Nanobody edits against a Brevibacterium death-on-curing family toxin

Target, the toxin of a type II toxin-antitoxin system: MTIVYLGVEDVIRIHDSEERSGVRDRGILESAVEAPKGGFGGQEYYESLIEKAAALMRGLAQGHPFVDGNKRCAWLSAIVFLQLNDVSIVADQKIAAEFVEITVVKNRGSIAEIAGFLNRHQVLS

Starting nanobody (VHH): QVQLVESGGGVVQAGGSLRLSCAASGSNFPVVISAWYRQAPGNVRRLVAAIAHSTDLANYEDSVRGRFTISRDNAENTVSLQMNSLKPEDTAIYYCNVNEPQPNSFELKDSWGQGTQVTVSS

A model of the two together, with the target as the first chain:
Amino acid sequence: MTIVYLGVEDVIRIHDSEERSGVRDRGILESAVEAPKGGFGGQEYYESLIEKAAALMRGLAQGHPFVDGNKRCAWLSAIVFLQLNDVSIVADQKIAAEFVEITVVKNRGSIAEIAGFLNRHQVLS
Amino acid sequence: QVQLVESGGGVVQAGGSLRLSCAASGSNFPVVISAWYRQAPGNVRRLVAAIAHSTDLANYEDSVRGRFTISRDNAENTVSLQMNSLKPEDTAIYYCNVNEPQPNSFELKDSWGQGTQVTVSS
């Protein structure tokens, strides 16, 4: 299955469904959206869908491209990206919010930590 | 909460075409991703195609790529699946699925239609 990536406007639409605070830094937003495709010498840094979703989440949550709602947008965008590519994640709302706020943002969570969390919450559709 | 109604299913000979349609109503928030799934008898429900609404980027199961096309119409609030070069293996119940964000929540609510039967005869 060919991987389909979210664009900047997809992420803005996800953000705007929850918040009306607007984009704070479009350059940071563009970088976060492109992070899943990151690579060197024709090889991608992130080989799995889960790792790519983790890169997207980290970029949005830590990069803070919106005035407000960055944590929710980061989580939702990662989940939407995964579902577009036939990977379903189900986590309790409070657990997901705490994970993004504490592990991803406050503790500067790594791709491996975020991918591990997403993988543990993966379900069959 | 969104309500989904599929239509366009039916019986067709192999090599024929069908167009499925899914009308969405009752949503208070924009749909972000729409998808078609199918379930053959005795099998799990599987993704056929998905489309991201803001960019019209689409993804397809490998067995339908090049034969099926997912599309959407903002004015009609519908998503469609054009199915060409149909094979008996495409026989299944086809389900429409949408994902919408919930207010002030980390939750995405996915919604499902009741399904429409597609039968491809030899």

All structures and binding effects described here were computed, not measured. Numbering runs sequentially along each chain rather than by an antibody scheme.

The site was mostly helical. The binder's CDR1 lay against target R13, I14, V80 and L84, while CDR2 met target D10 and the toxin's N-terminal stretch. CDR3 placed F106 among target K71, R72, W75, A96, A97 and V100. Each candidate was compared with the reference, the best design so far, which was initially the starting nanobody.

Candidate 1 combined N59Y in CDR2 with N104L and L108F in CDR3, and predicted binding was greatly reduced. Binder N59 had hydrogen-bonded to target N85 and the T2 backbone, the binder's N104 backbone had bonded to target E18, and L108 had rested on target L76 and V80. The variant could not be placed reliably, so the cause remained unclear.

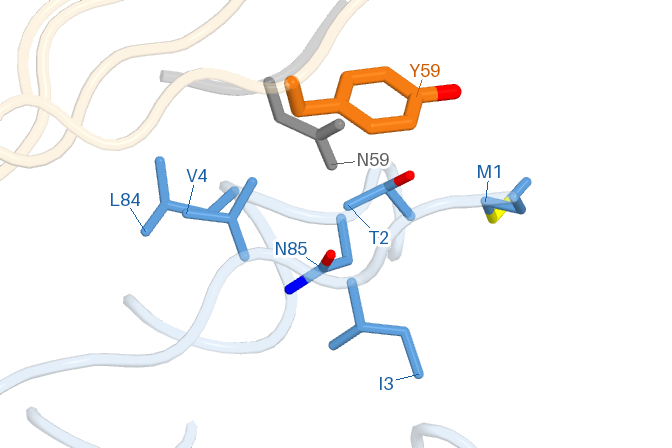
Binder edit N59Y near target M1, T2, V4 and N85, with the old side chain gray, the new one orange and target residues blue. Here and below, any dashes link polar atoms that lie close in one sampled model; the text follows the consensus of the predictions, so the two can differ.

Candidate 2, A52H in CDR2, was computed to be unfavorable. Alanine had only grazed target D10 and L84, whereas histidine pressed against target I14, V80 and L84. Binder V32 and I33 lost their respective contacts with target I14 and L84, suggesting that the larger, more polar ring displaced its neighbors from a hydrophobic patch.

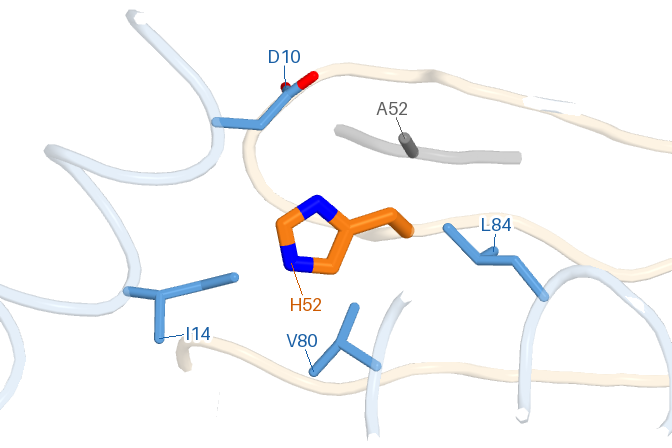
Binder edit A52H among target D10, I14, V80 and L84.

Candidate 3 carried N104G in CDR3 and left predicted binding about unchanged. The backbone hydrogen bond to target E18 gave way to faint contact with target E18, R72 and Q93, so neither that bond nor the asparagine side chain appeared essential.

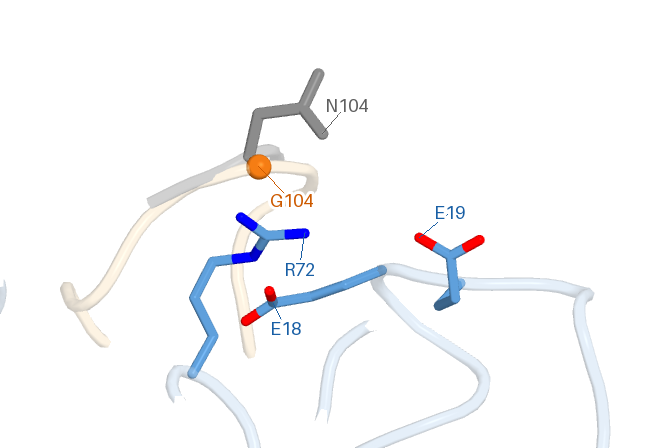
Binder edit N104G beside target E18, E19 and R72.

Candidate 4, F106Y in CDR3, was computed to be roughly neutral and was not kept. Tyrosine retained the same packing partners and the backbone hydrogen bond to target W75. The pocket seemed to accept either aromatic ring, gaining nothing from the hydroxyl.

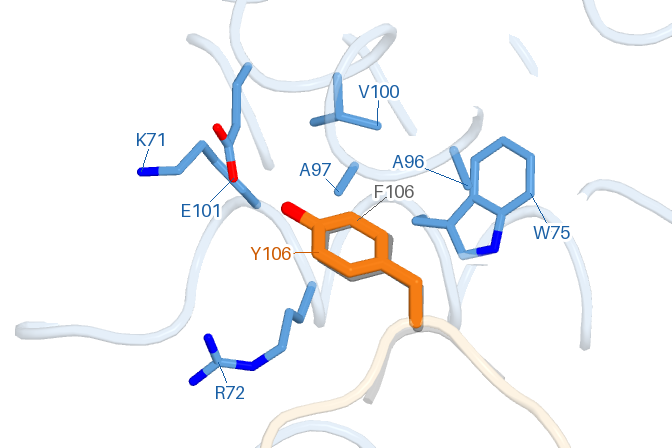
Binder edit F106Y among target K71, R72, W75, A96, A97 and V100.

With N59V in CDR2, candidate 5 was far less likely to bind, by the model. No dependable bound arrangement emerged. Asparagine had lain against target M1 and V4 while hydrogen-bonding nearby. Valine's branched, nonpolar side chain cannot form such bonds, which may explain the loss.

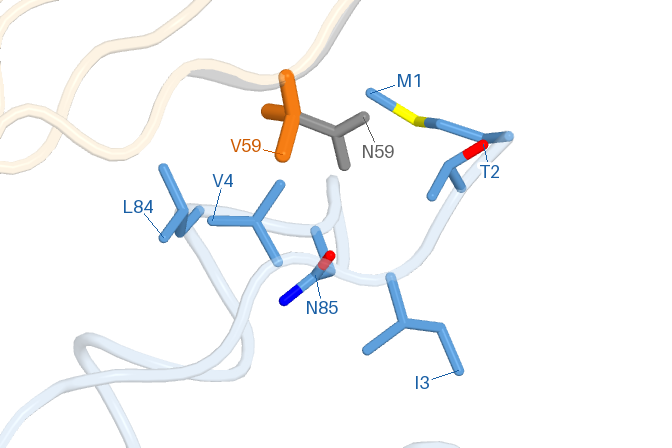
Binder edit N59V, superimposed, near target M1, T2, V4 and N85.

Candidate 6 joined A50Q and N59I in CDR2 with F106M in CDR3 and was computed to be strongly unfavorable. The edits enlarged a residue bordering target L84, removed the binder's N59 amide and took the aromatic ring from beside target W75. The new contacts were too uncertain to read, although by analogy with N59V, the isoleucine alone might have accounted for the drop.

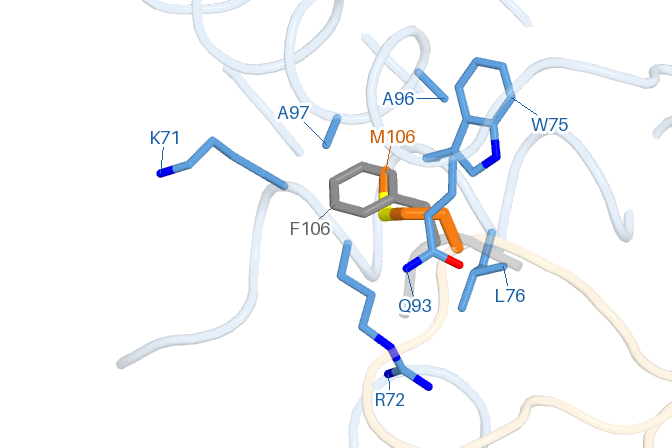
Binder edit F106M among target K71, R72, W75 and A96.

For candidate 7, with V31T in CDR1, N59G in CDR2 and N104L in CDR3, predicted binding was sharply reduced. Binder T31 made no lasting contact, whereas valine's backbone had bonded to target R13. G59 merely brushed target V4, and L104 only skimmed target E18 and R72. Hydrogen bonds vanished at all three positions, so no single edit could be blamed.

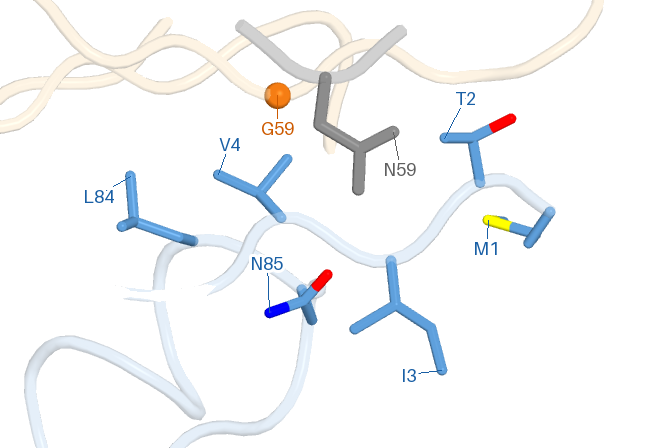
Binder edit N59G near target M1, T2, V4 and N85.

Candidate 8, P103H in CDR3, was less likely to bind, by the model. Proline had made slight contact with target E18, and histidine did little more, also grazing target S17. Elsewhere, binder S54 lost its bond to the target D10 backbone and binder L57 left target V4. The local contacts did not explain the result.

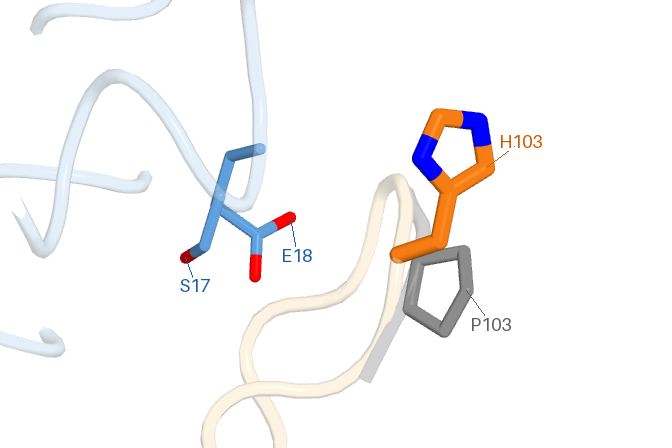
Binder edit P103H beside target S17 and E18.

Candidate 9 placed A50M, I51F and T55Y in CDR2, and predicted binding was much reduced. Binder A50 and I51 had bordered target L84, and T55 had hydrogen-bonded to target D10. The model found no convincing fit, perhaps because three larger side chains overcrowded the loop.

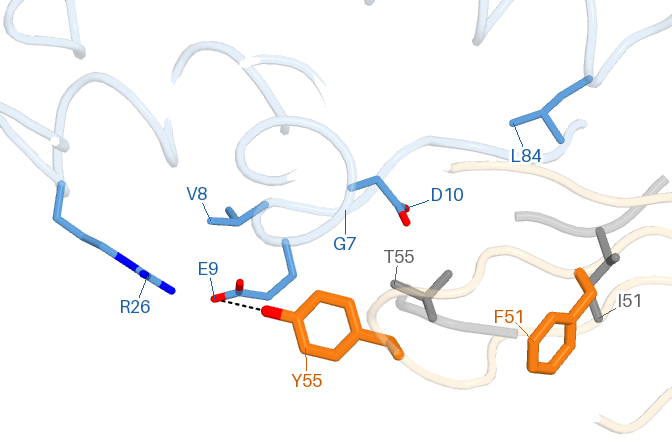
Binder edits T55Y and I51F near target E9, D10 and L84.

Candidate 10, I33V in CDR1, improved predicted binding and became the reference. Isoleucine had contacted target V80 and L84, while valine met target V80 and Q83. Binder A52 settled against target L84 and framework Y37 bonded to target D86, although binder S54 lost hydrogen bonds to target D10. The shorter side chain may have let the binder sit differently.

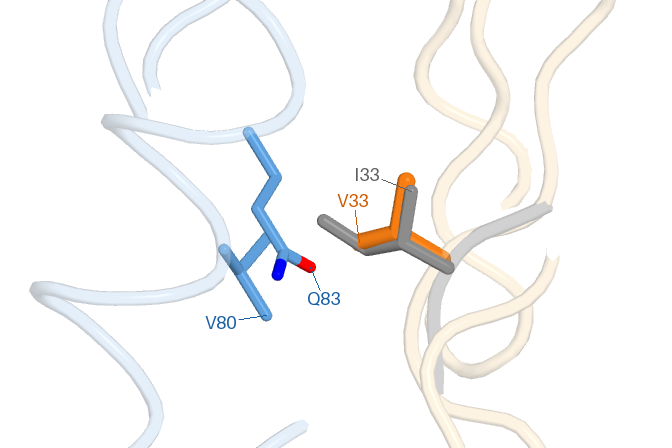
Binder edit I33V, superimposed, beside target V80 and Q83.

Candidate 11 brought together S54G and T55S in CDR2 and N104P in CDR3. It was computed to be strongly favorable, and all three edits were carried forward. Binder S54 had leaned on target R13, and T55 on target D10 and R13. Now both positions hydrogen-bonded to D10 through their backbones, and the S55 hydroxyl added a bond. Small residues plausibly let the loop close around that carboxylate. Binder P104 gave up the backbone bond to target E18 but may have stiffened CDR3. The individual contributions were not separated.

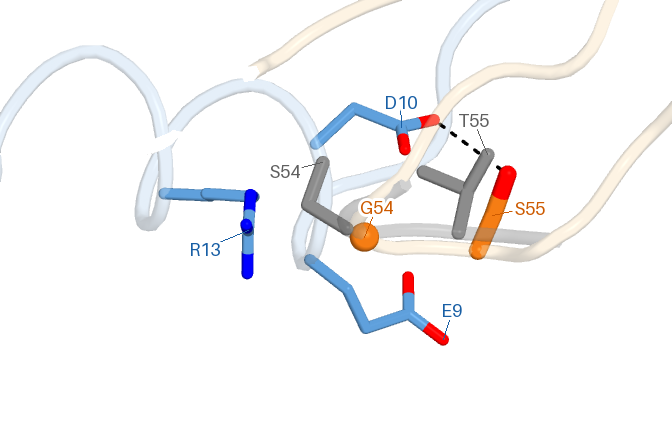
Binder edits T55S and S54G, superimposed, near target E9, D10 and R13.

With V31I and V33L in CDR1 and P103D in CDR3, candidate 12 was more likely to bind, by the model, and replaced the reference. Binder I31 kept the backbone bond to target R13, and L33 covered target V80, Q83 and L84, as valine by then had. Where proline had rested on target E18, D103 hydrogen-bonded to target S17, touched target R72 and formed a salt bridge with target R20. An acid near two arginines offered a likely explanation, though P103D was never tested alone.

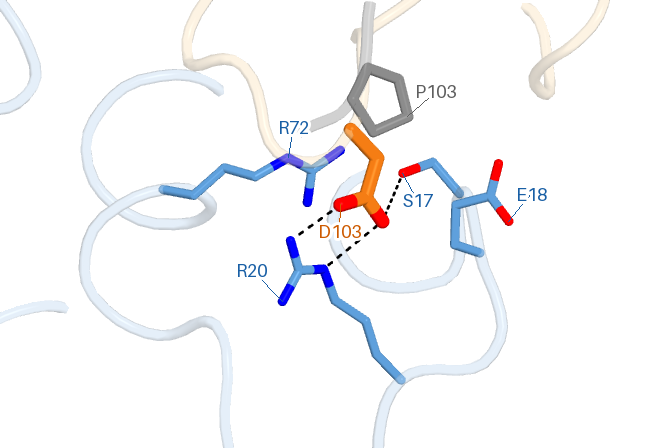
Binder edit P103D among target S17, E18, R20 and R72.

Candidate 13 introduced P101R, D103N and L108D in CDR3 and was computed to be highly unfavorable. It yielded no trustworthy complex. Binder P101 and L108 had contacted target L76 and V80, respectively, so the edits probably put charges against nonpolar surface while removing the charge that paired with target R20.

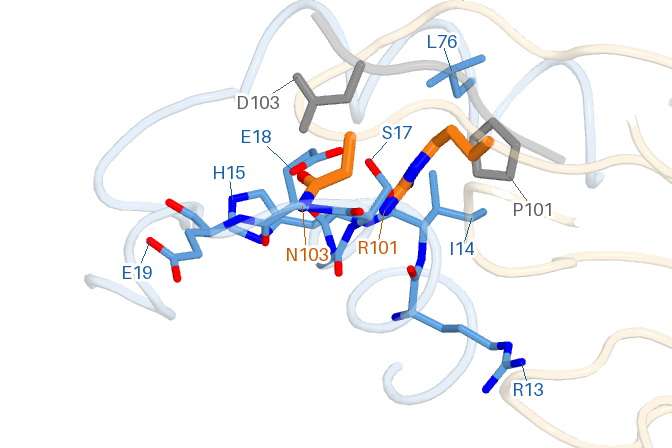
Binder edits P101R and D103N, superimposed, near target I14, S17, E18 and L76.

Candidate 14, with P30Y and L33V in CDR1 and L57I in CDR2, showed essentially unchanged predicted binding and was not adopted. Binder Y30 kept proline's contact with target R13, bonded to its backbone and reached target S17. V33 retained target V80 but lost Q83 and L84, and binder position 57 stayed peripheral. Gains and losses may have cancelled.

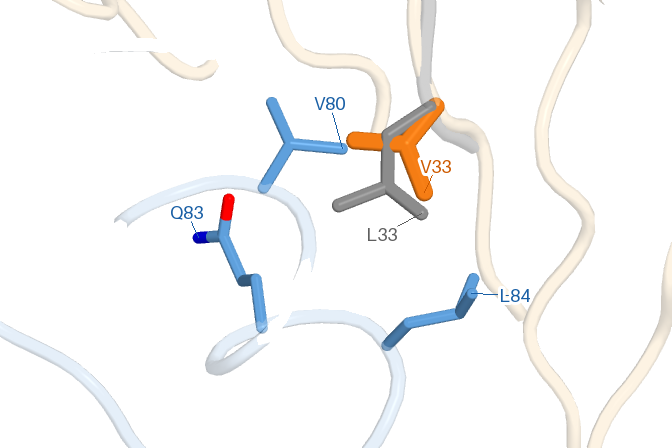
Binder edit L33V beside target V80, Q83 and L84.

Candidate 15, N99Y in CDR3, was about as likely to bind as the reference, by the model, and was set aside. Tyrosine preserved the hydrogen bond to target Q83 and also lay against that residue, suggesting room for a ring but little benefit from one.

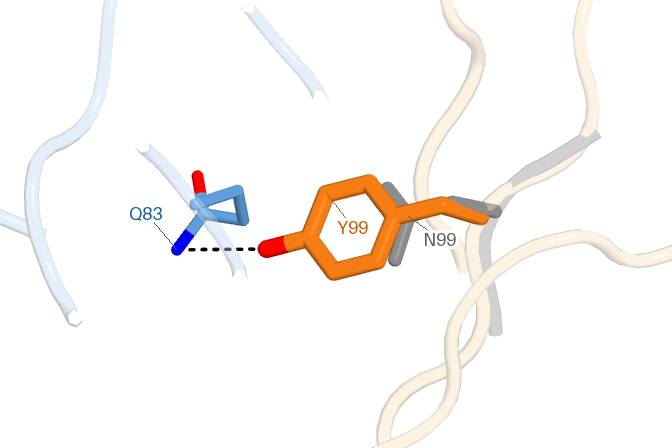
Binder edit N99Y beside target Q83.

Candidate 16 combined I31E in CDR1, G54F in CDR2 and P104A in CDR3, and predicted binding was greatly reduced. Binder E31 lost the backbone bond to target R13, with no stable salt bridge in its place. F54 traded the backbone bond to target D10 for contact with target E9 and R13, while A104, like proline, hardly engaged the toxin. Disrupted backbone bonding was a plausible cause, but no edit was isolated.

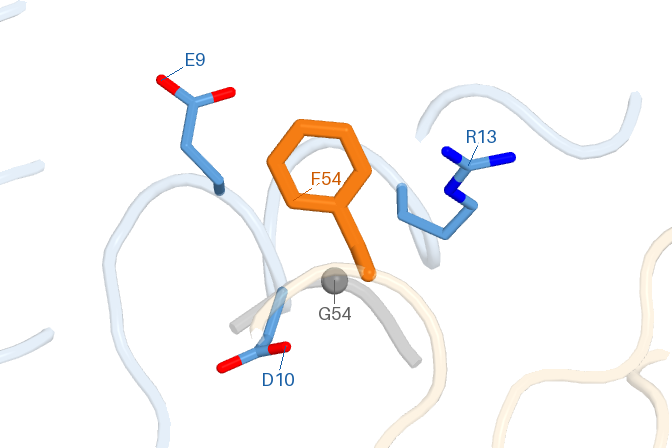
Binder edit G54F near target E9, D10 and R13.

The best design overall was candidate 12, which differed from the start by V31I, I33L, S54G, T55S, P103D and N104P. Its predicted binding was greatly improved over the start, and its interface was modelled with confidence.

Final nanobody: QVQLVESGGGVVQAGGSLRLSCAASGSNFPIVLSAWYRQAPGNVRRLVAAIAHGSDLANYEDSVRGRFTISRDNAENTVSLQMNSLKPEDTAIYYCNVNEPQDPSFELKDSWGQGTQVTVSS

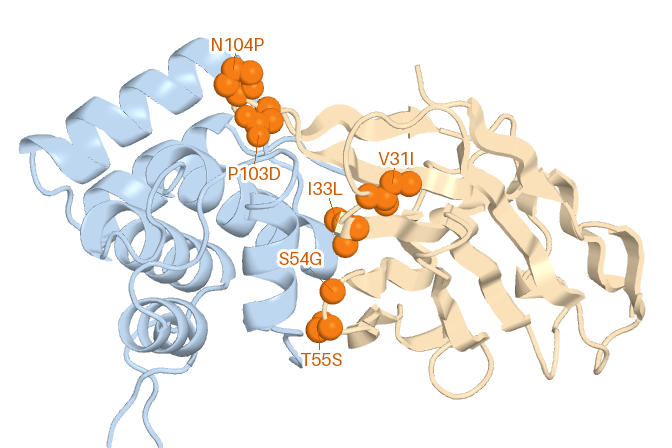
The whole final complex, with the target pale blue, the binder pale orange and side chains that differ from the start as orange spheres.

Overall, the predictions favored small CDR2 residues, G54 and S55, hydrogen-bonding to target D10, and a CDR1 backbone bond from position 31 to target R13. They favored aliphatic side chains at binder 33 and 108 over the hydrophobic surface around target V80, and a hydrogen-bonding residue at binder 99 facing target Q83. CDR3 fared best with an acid at 103 near target R20, followed by proline, and an aromatic ring at 106 beside target W75. Binder N59 was worth keeping, since every candidate that replaced it had much lower predicted binding. The model also disfavored histidine at binder 52 or 103 and, on evidence from combined edits only, bulk at binder 50, 51, 54 and 55 or charge at 31, 101 and 108.